# Designing a minibinder for the Arabidopsis AP-3 sigma subunit

The target is the sigma subunit of AP-3 from Arabidopsis thaliana, part of an adaptor complex that sorts membrane proteins for transport. The binding site is a short helical stretch and its neighbouring loops, where nonpolar side chains lie among polar and charged ones.

Target sequence: MIKAVMMMNTQGKPRLAKFYDYLPVEKQQELIRGVFSVLCSRPENVSNFLEIESLFGPDSRLVYKHYATLYFVLVFDGSENELAMLDLIQVLVETLDKCFSNVCELDIVFNYSKMHAVLDEIVFGGQVLETSSAEVMKAVEEISKLEAASNSISLVPKSVSGWRGR

The binder is a 67-residue miniprotein with two helices.

Starting sequence: SLEEIRRMLMREYRRFARGRRSFMRAVQEGSGMSPGLAARIYAALMRIQQILIDAKEEYDEAVAAAQ

Predicted structure:
Amino acid sequence: MIKAVMMMNTQGKPRLAKFYDYLPVEKQQELIRGVFSVLCSRPENVSNFLEIESLFGPDSRLVYKHYATLYFVLVFDGSENELAMLDLIQVLVETLDKCFSNVCELDIVFNYSKMHAVLDEIVFGGQVLETSSAEVMKAVEEISKLEAASNSISLVPKSVSGWRGR
Amino acid sequence: SLEEIRRMLMREYRRFARGRRSFMRAVQEGSGMSPGLAARIYAALMRIQQILIDAKEEYDEAVAAAQ
């Protein structure tokens, strides 16, 4: 299963972190700091995979991708295929880059809800849901359309049918 | 009001995002811009980005305090 997904800047500030197992906030913060500590000293020419058992327990592994000013991090257990996890983190980065055109830290800060929506279309409850960037984009667009339609309906009082034109 | 501040922040974010996108496209397409000029513009964009991030965090704190 996937244990966590993180997006952090090069100073270790988490902009998004999702844990698929219940953990107290204090433990989550400890794990985020630990992940950054391991990542911040790695050279570009080493493998993007590492064992993270000291932080996440037995059979835990981490894959990451450094894109612009962000680290994208995926933590998983031995039930997951490593090459599939590498592909999954690539799908996440590609999808976000299509949504925001050269995605950067600011986009996460201003669009926290949409970032979660994209992530939830790829990984849900620690399980891989979708591995195609094109399919993820379609799902995110459909959800955005349904939310816009629902908000439009909910903004029209039953007694004032003409308000929709505002 | 907090709603007016939210609208202002979103307007400035959208304006910045358009400008950043245009700059990145110009660099990728080989606009003839000198490396020194490109580096200075990128540095300015990074400073503006940090100002907007700080402003958004301050706004989010204000919203949380009002709830």

At the start, binder Y13, F16, Q49, L52 and I53 gather around target L106, while binder M10, Y13, L52 and K56 meet target F110. Polar links include a salt bridge from binder E57 to target R15.

All structures and outcomes here are computed rather than measured, and real binding may differ. Mutations are always in the binder, and each variant is built on and compared with the reference, the best design so far.

## Variant 1: L9→F, Q28→Y and L52→T

On helix 1, L9 grazes target F110 and Q28 grazes target N102. On helix 2, L52 rests against target L106 and F110. The predicted effect of the three mutations on binding is a reduction.

The binder can no longer be placed reliably, and the starting design remains the reference. A small, polar threonine may cover the nonpolar patch poorly, though the two new aromatics could also contribute.

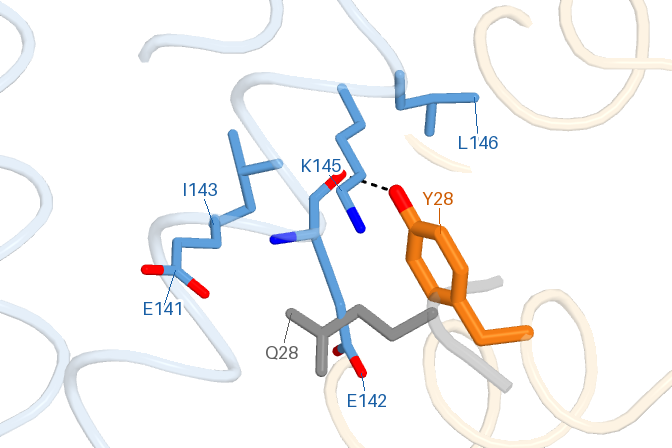
Q28→Y with target E141, E142, I143, K145 and L146, showing the old side chain in gray, the new one in orange and target residues in blue. Each close-up shows one of several predicted models, with close polar atoms joined by dashes; the description keeps to bonds found in a majority of the models.

## Variant 2: M10→Y, R20→T and Q28→Y

On helix 1, M10 touches target F110, R20 lies along target N102 and C104 with a hydrogen bond to the N102 backbone, and Q28 just reaches N102. These mutations yield what is predicted to be a looser binder.

Its position is uncertain, and it is set aside. Threonine may be too short to reach the target loop, but that mutation is not tested alone.

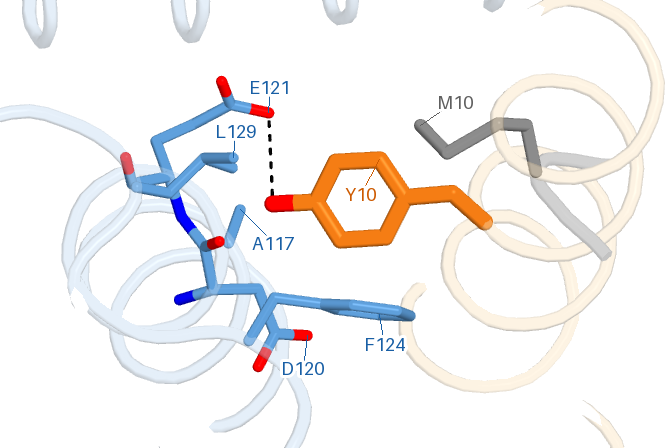
M10→Y with target A117, D120, E121, F124 and L129.

## Variant 3: Q49→W and K56→V

On helix 2, Q49 meets target L106, while K56 lies across target V109 and F110 and hydrogen-bonds to the V109 backbone. Modeled together, the two mutations appear to impair binding.

No dependable arrangement emerges, and neither mutation is kept. Tryptophan might crowd target L106, or valine might lack the reach of lysine.

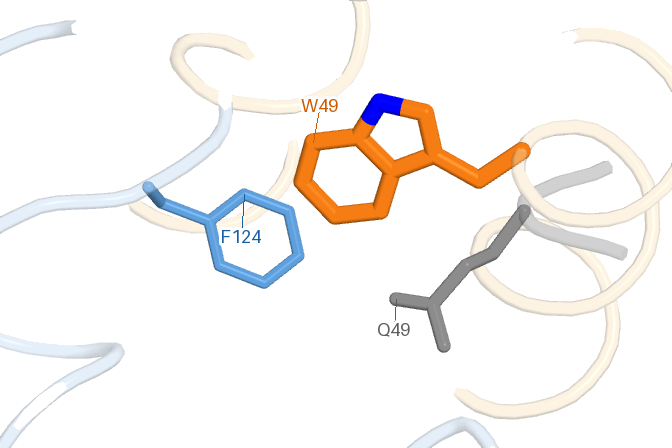
Q49→W with target F124.

## Variant 4: K56→W

Here K56, the helix 2 contact with target V109 and F110, changes alone. Judged against the reference, the predicted effect on binding is neutral, so lysine stays.

Tryptophan covers the same two residues without the backbone hydrogen bond. Other contacts trade off: binder L9 gains target F110, for example, while binder I53 loses target V109. This suggests that nonpolar coverage matters more here than the hydrogen bond, and both a ring and lysine's carbon chain can supply it.

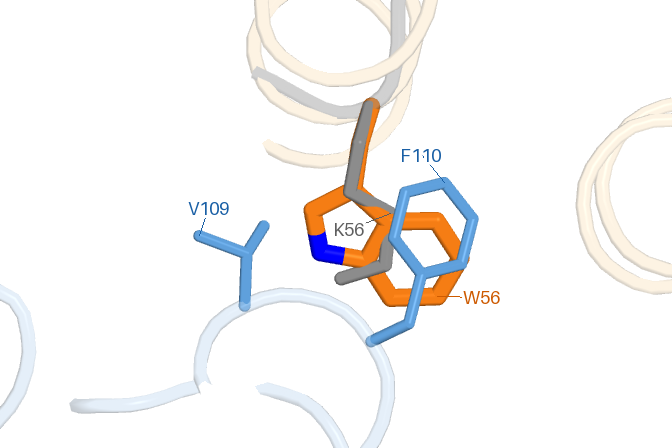
K56→W with target V109 and F110.

## Variant 5: Q49→D

Q49, on helix 2 against target L106, becomes a shorter, negatively charged aspartate. This yields a far tighter binder in the prediction, and it becomes the reference.

D49 still touches target L106, and binder R20 loses its hydrogen bond to target N102, so the contacts do not explain the gain. One possibility is that aspartate attracts R20 across the binder's two helices and steadies them.

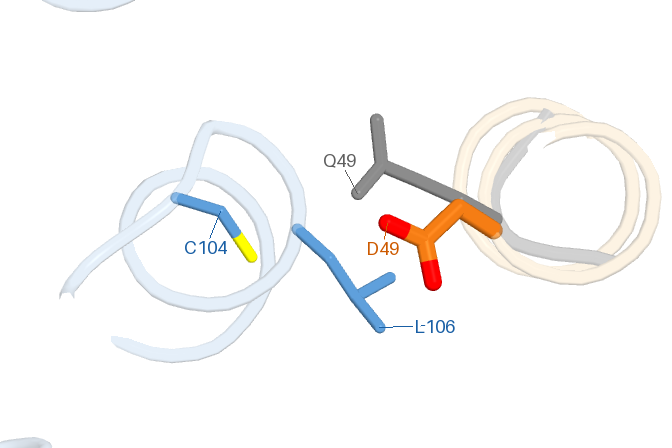
Q49→D with target C104 and L106.

## Variant 6: M10→Q, R20→Y and A43→S

In the new reference, M10 only brushes target F110, and R20 only brushes target C104 and L106. A43, on helix 2, has no lasting target contact. When modeled, these mutations appear to weaken binding, and they are dropped.

Q10 stays marginal and Y20 settles against target N102 and C104. However, binder D49 loses target L106 and binder L52 loses target F110. Those losses may outweigh the added contacts.

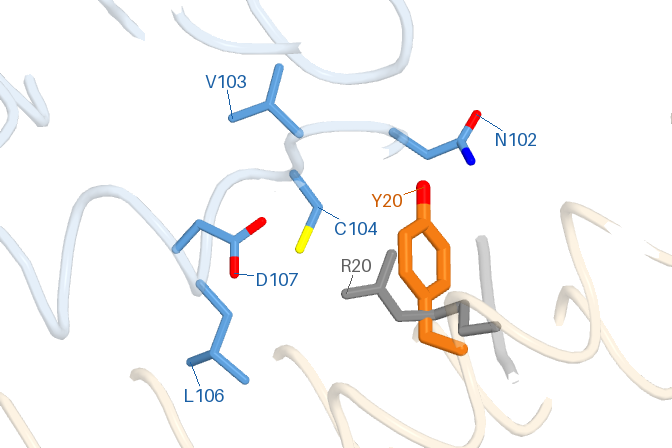
R20→Y with target N102, V103, C104, L106 and D107.

## Variant 7: L52→M

L52 spans target L106 and F110 from helix 2. The expected effect of methionine on binding is neutral, and leucine is retained.

M52 touches the same pair, so a flexible nonpolar side chain of similar size seems able to do the same job.

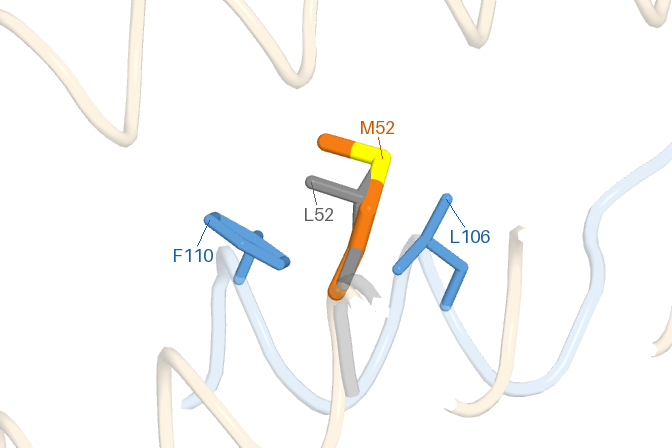
L52→M with target L106 and F110.

## Variant 8: I53→Q and K56→M

On helix 2, I53 contacts target E105, L106 and V109, and K56 covers target V109 and F110. Mutating both is predicted to yield a much looser binder.

The complex is too uncertain to read, and the reference stands. Since position 56 accepted tryptophan earlier, the polar glutamine at 53 is the likelier cause, though neither mutation is isolated.

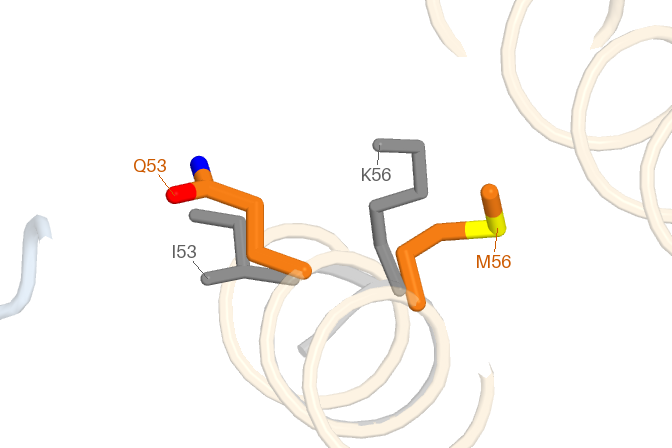
I53→Q and K56→M on the binder.

## Variant 9: M10→Q, A17→V and D49→Q

On helix 1, M10 skims target F110 and A17 has no regular target partner, while D49 on helix 2 touches target L106. In the model, this combination appears to impair binding severely, and it is discarded.

The new contacts cannot be assigned with confidence. Undoing the favorable aspartate plausibly explains much of the decline, and valine, which suits helices less well than alanine, may add to it.

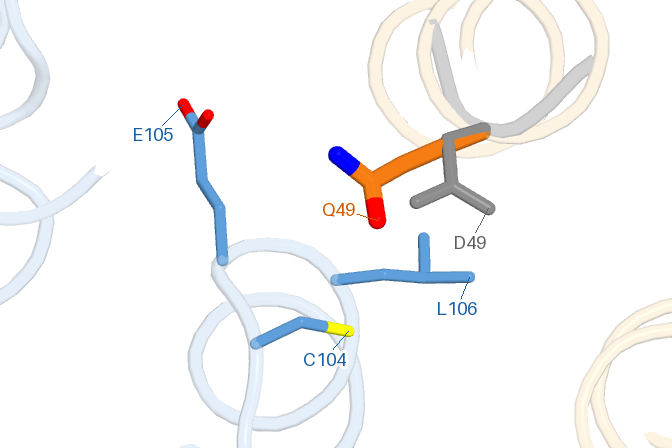
D49→Q with target C104, E105 and L106.

## Variant 10: R14→N and D49→Q

R14 on helix 1 makes no consistent target contact, and D49 sits against target L106. The computed effect of this pair is reduced binding, so the reference is unchanged.

Q49 touches target C104 and L106, and binder R20 hydrogen-bonds to target N102 again, but binder L52 loses target F110. Despite the added hydrogen bonds, the result fits a preference for D49 while the binder carries R20.

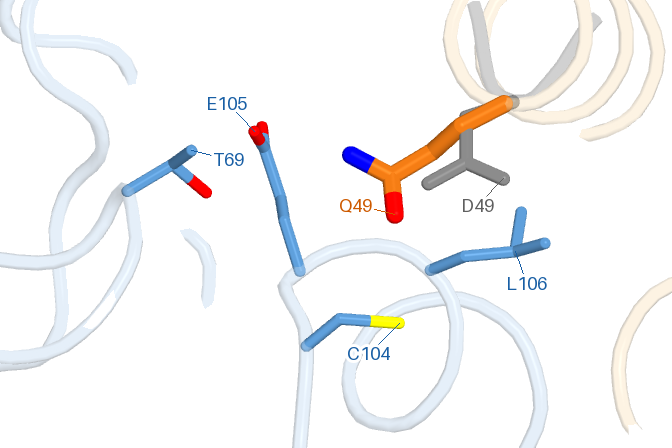
D49→Q with target T69, C104, E105 and L106.

## Variant 11: R14→N, G19→A and R20→Y

Of these helix 1 residues, R14 and G19 have no steady target partner, and R20 lightly touches target C104 and L106. The mutations yield a binder expected to be far looser, and are not adopted.

Its placement is unresolved. As in variant 6, the binder combines Y20 with D49, which might leave the aspartate without a helpful positive neighbour.

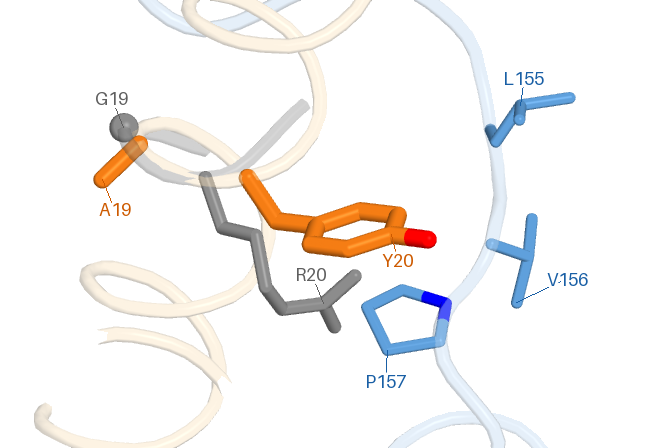
R20→Y and G19→A with target L155, V156 and P157.

## Variant 12: M10→Q, S22→R and D49→Q

M10 lies at the edge of target F110, S22 on helix 1 has no stable target contact, and D49 meets target L106. Modeling these mutations suggests that they greatly impair binding, and the reference holds.

There is no trustworthy geometry to inspect. Like variants 9 and 10, this binder gives up D49 while keeping R20, a plausible common cause.

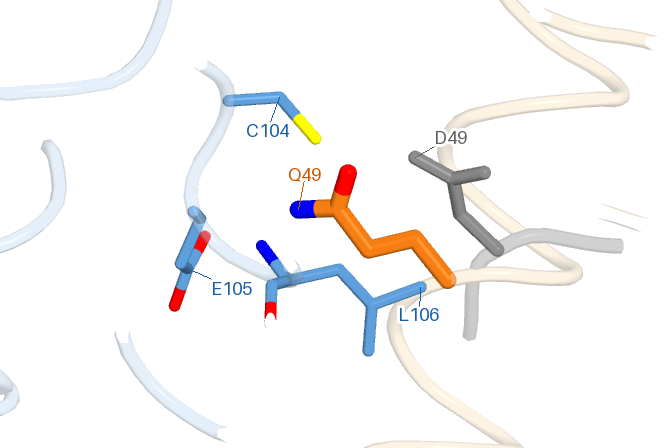
D49→Q with target C104, E105 and L106.

## Variant 13: Y13→L, R21→N and E57→Y

On helix 1, Y13 nestles against target L106, D107 and F110 and hydrogen-bonds to D107 and N111. Binder R21 touches target S101, hydrogen-bonds to the F100 backbone and forms a salt bridge with D107. On helix 2, E57 pairs with target K13 and R15. The predicted effect of replacing all three is a large reduction in binding.

The variant finds no convincing position and is rejected. Leucine lacks tyrosine's hydroxyl, and the other mutations remove charges that complement the target. Losing this polar network probably matters, although each residue's share is unknown.

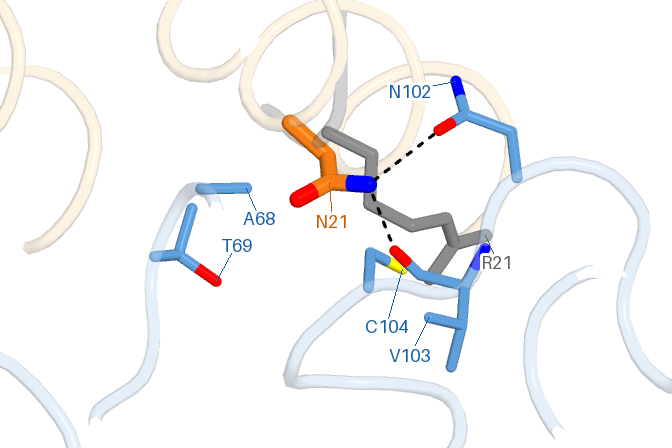
R21→N with target A68, T69, N102, V103 and C104.

## Variant 14: M10→E, R20→Y and D49→Q

M10 grazes target F110, R20 grazes target C104 and L106, and D49 rests on L106. These mutations yield a binder predicted to be about equivalent to the reference, which stays in place.

E10 remains peripheral, Y20 lies against target N102 and C104, and Q49 hydrogen-bonds to the backbone of target L106. Binder M24 and Q28 also engage target N102. Giving up D49 carries no evident net cost here, which suggests that Y20 and Q49 suit each other.

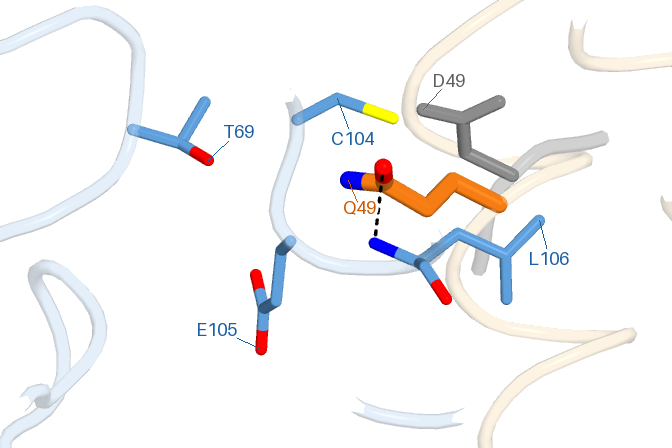
D49→Q with target T69, C104, E105 and L106.

## Variant 15: I53→W, E57→W and Q67→Y

On helix 2, I53 fits against target E105, L106 and V109, and E57 forms salt bridges with target K13 and R15. The binder's terminal Q67 has no regular contact. The three aromatic replacements, as modeled, appear to weaken binding sharply, and none is kept.

The docking is uncertain. A bulky ring may not fit at 53, and tryptophan at 57 cannot replace the charge pairing.

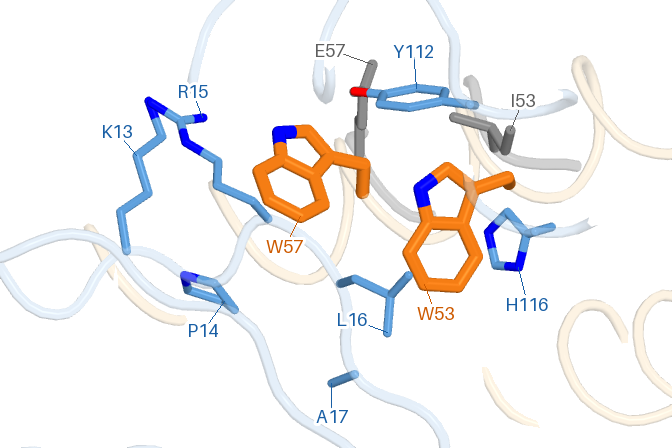
I53→W and E57→W with target residues including K13, R15, Y112 and H116.

## Variant 16: M10→Q, R20→Y and D49→Q

Again, M10 lightly touches target F110, R20 lightly touches target C104 and L106, and D49 contacts L106. The predicted effect on binding is a slight improvement, and this variant becomes the reference.

The binder shifts on the target. Y20 meets target N102 and C104, Q49 hydrogen-bonds to the backbone of target L106, and binder M24 and Q28 engage N102. Binder L9 gains target F110 as L52 loses it, while Q10 stays marginal.

Variant 6 differs only in having D49 and S43. The comparison suggests that Y20 works better with glutamine, whose amide can donate a hydrogen bond as charged aspartate cannot, though S43 may also matter.

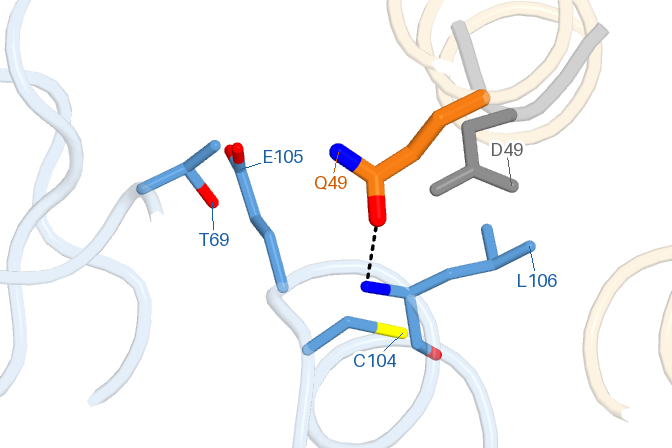
D49→Q with target T69, C104, E105 and L106.

## Variant 17: G19→A and Y42→W

G19 on helix 1 has no lasting target contact, and Y42 on helix 2 just reaches target A68 and T69. The two mutations yield a slightly tighter predicted binder, and both carry into the new reference.

W42 rests against target T69, while A19 still has no target partner. The larger ring may improve contact with that loop, and alanine may stabilize the helix. Either or both could be responsible.

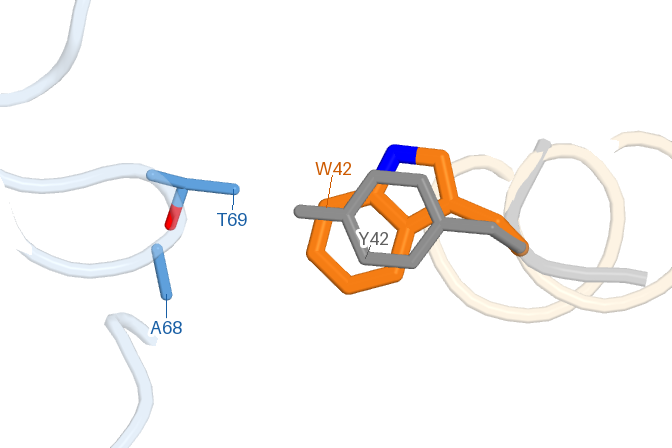
Y42→W with target A68 and T69.

## Variant 18: I48→K

I48 lies on helix 2 with no consistent target contact. Lysine is modeled in its place and appears to impair binding greatly, so isoleucine stays.

K48 does not engage the target either, and new contacts from binder R6 to target P157 and S159 do not explain the decline. Isoleucine may help hold the binder's helices together, a role poorly served by a charged side chain.

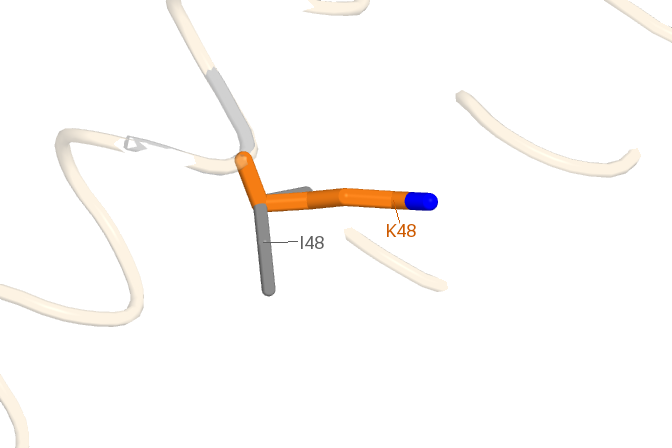
I48→K on the binder.

## The resulting design

The best design overall is variant 17, which carries M10→Q, G19→A, R20→Y and Y42→W, with position 49 back at its original glutamine. It is predicted to bind far better than the start, with moderate confidence in the interface.

Final sequence: SLEEIRRMLQREYRRFARAYRSFMRAVQEGSGMSPGLAARIWAALMRIQQILIDAKEEYDEAVAAAQ

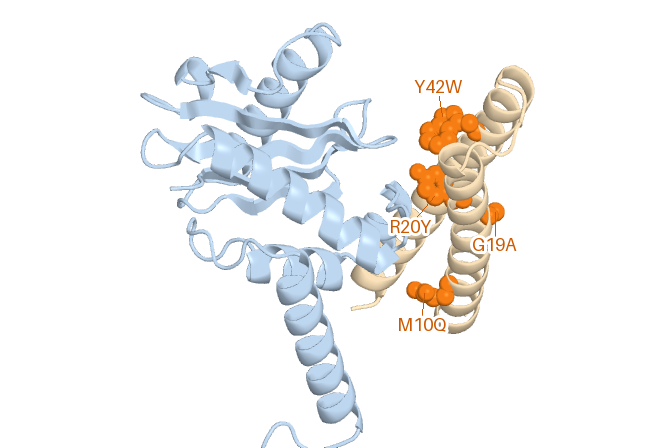
The final complex, with the target in pale blue, the binder in pale orange and side chains that differ from the start as orange spheres.

## What this target wants from a binder

The predictions favor nonpolar coverage of target L106, V109 and F110, supplied by binder L9, Y13, F16, L52, I53 and K56. Methionine at 52 and tryptophan at 56 are tolerated without benefit.

Around that patch, they favor keeping complementary polar groups: binder Y13 for target D107 and N111, positive binder R21 for target D107, and negative binder E57 for target R15.

Binder positions 20 and 49 seem best chosen together. Aspartate at 49 is favored alongside arginine at 20, whereas tyrosine at 20, lying against target N102 and C104, fares better with glutamine. Alanine at 19 and tryptophan at 42 jointly add a little.

The predictions disfavor lysine at binder position 48, even though it makes no steady target contact. With less certainty, because the mutations come in groups, they also disfavor threonine at 20 or 52, tryptophan at 49, glutamine or tryptophan at 53, and removal of the binder's salt-bridging residues.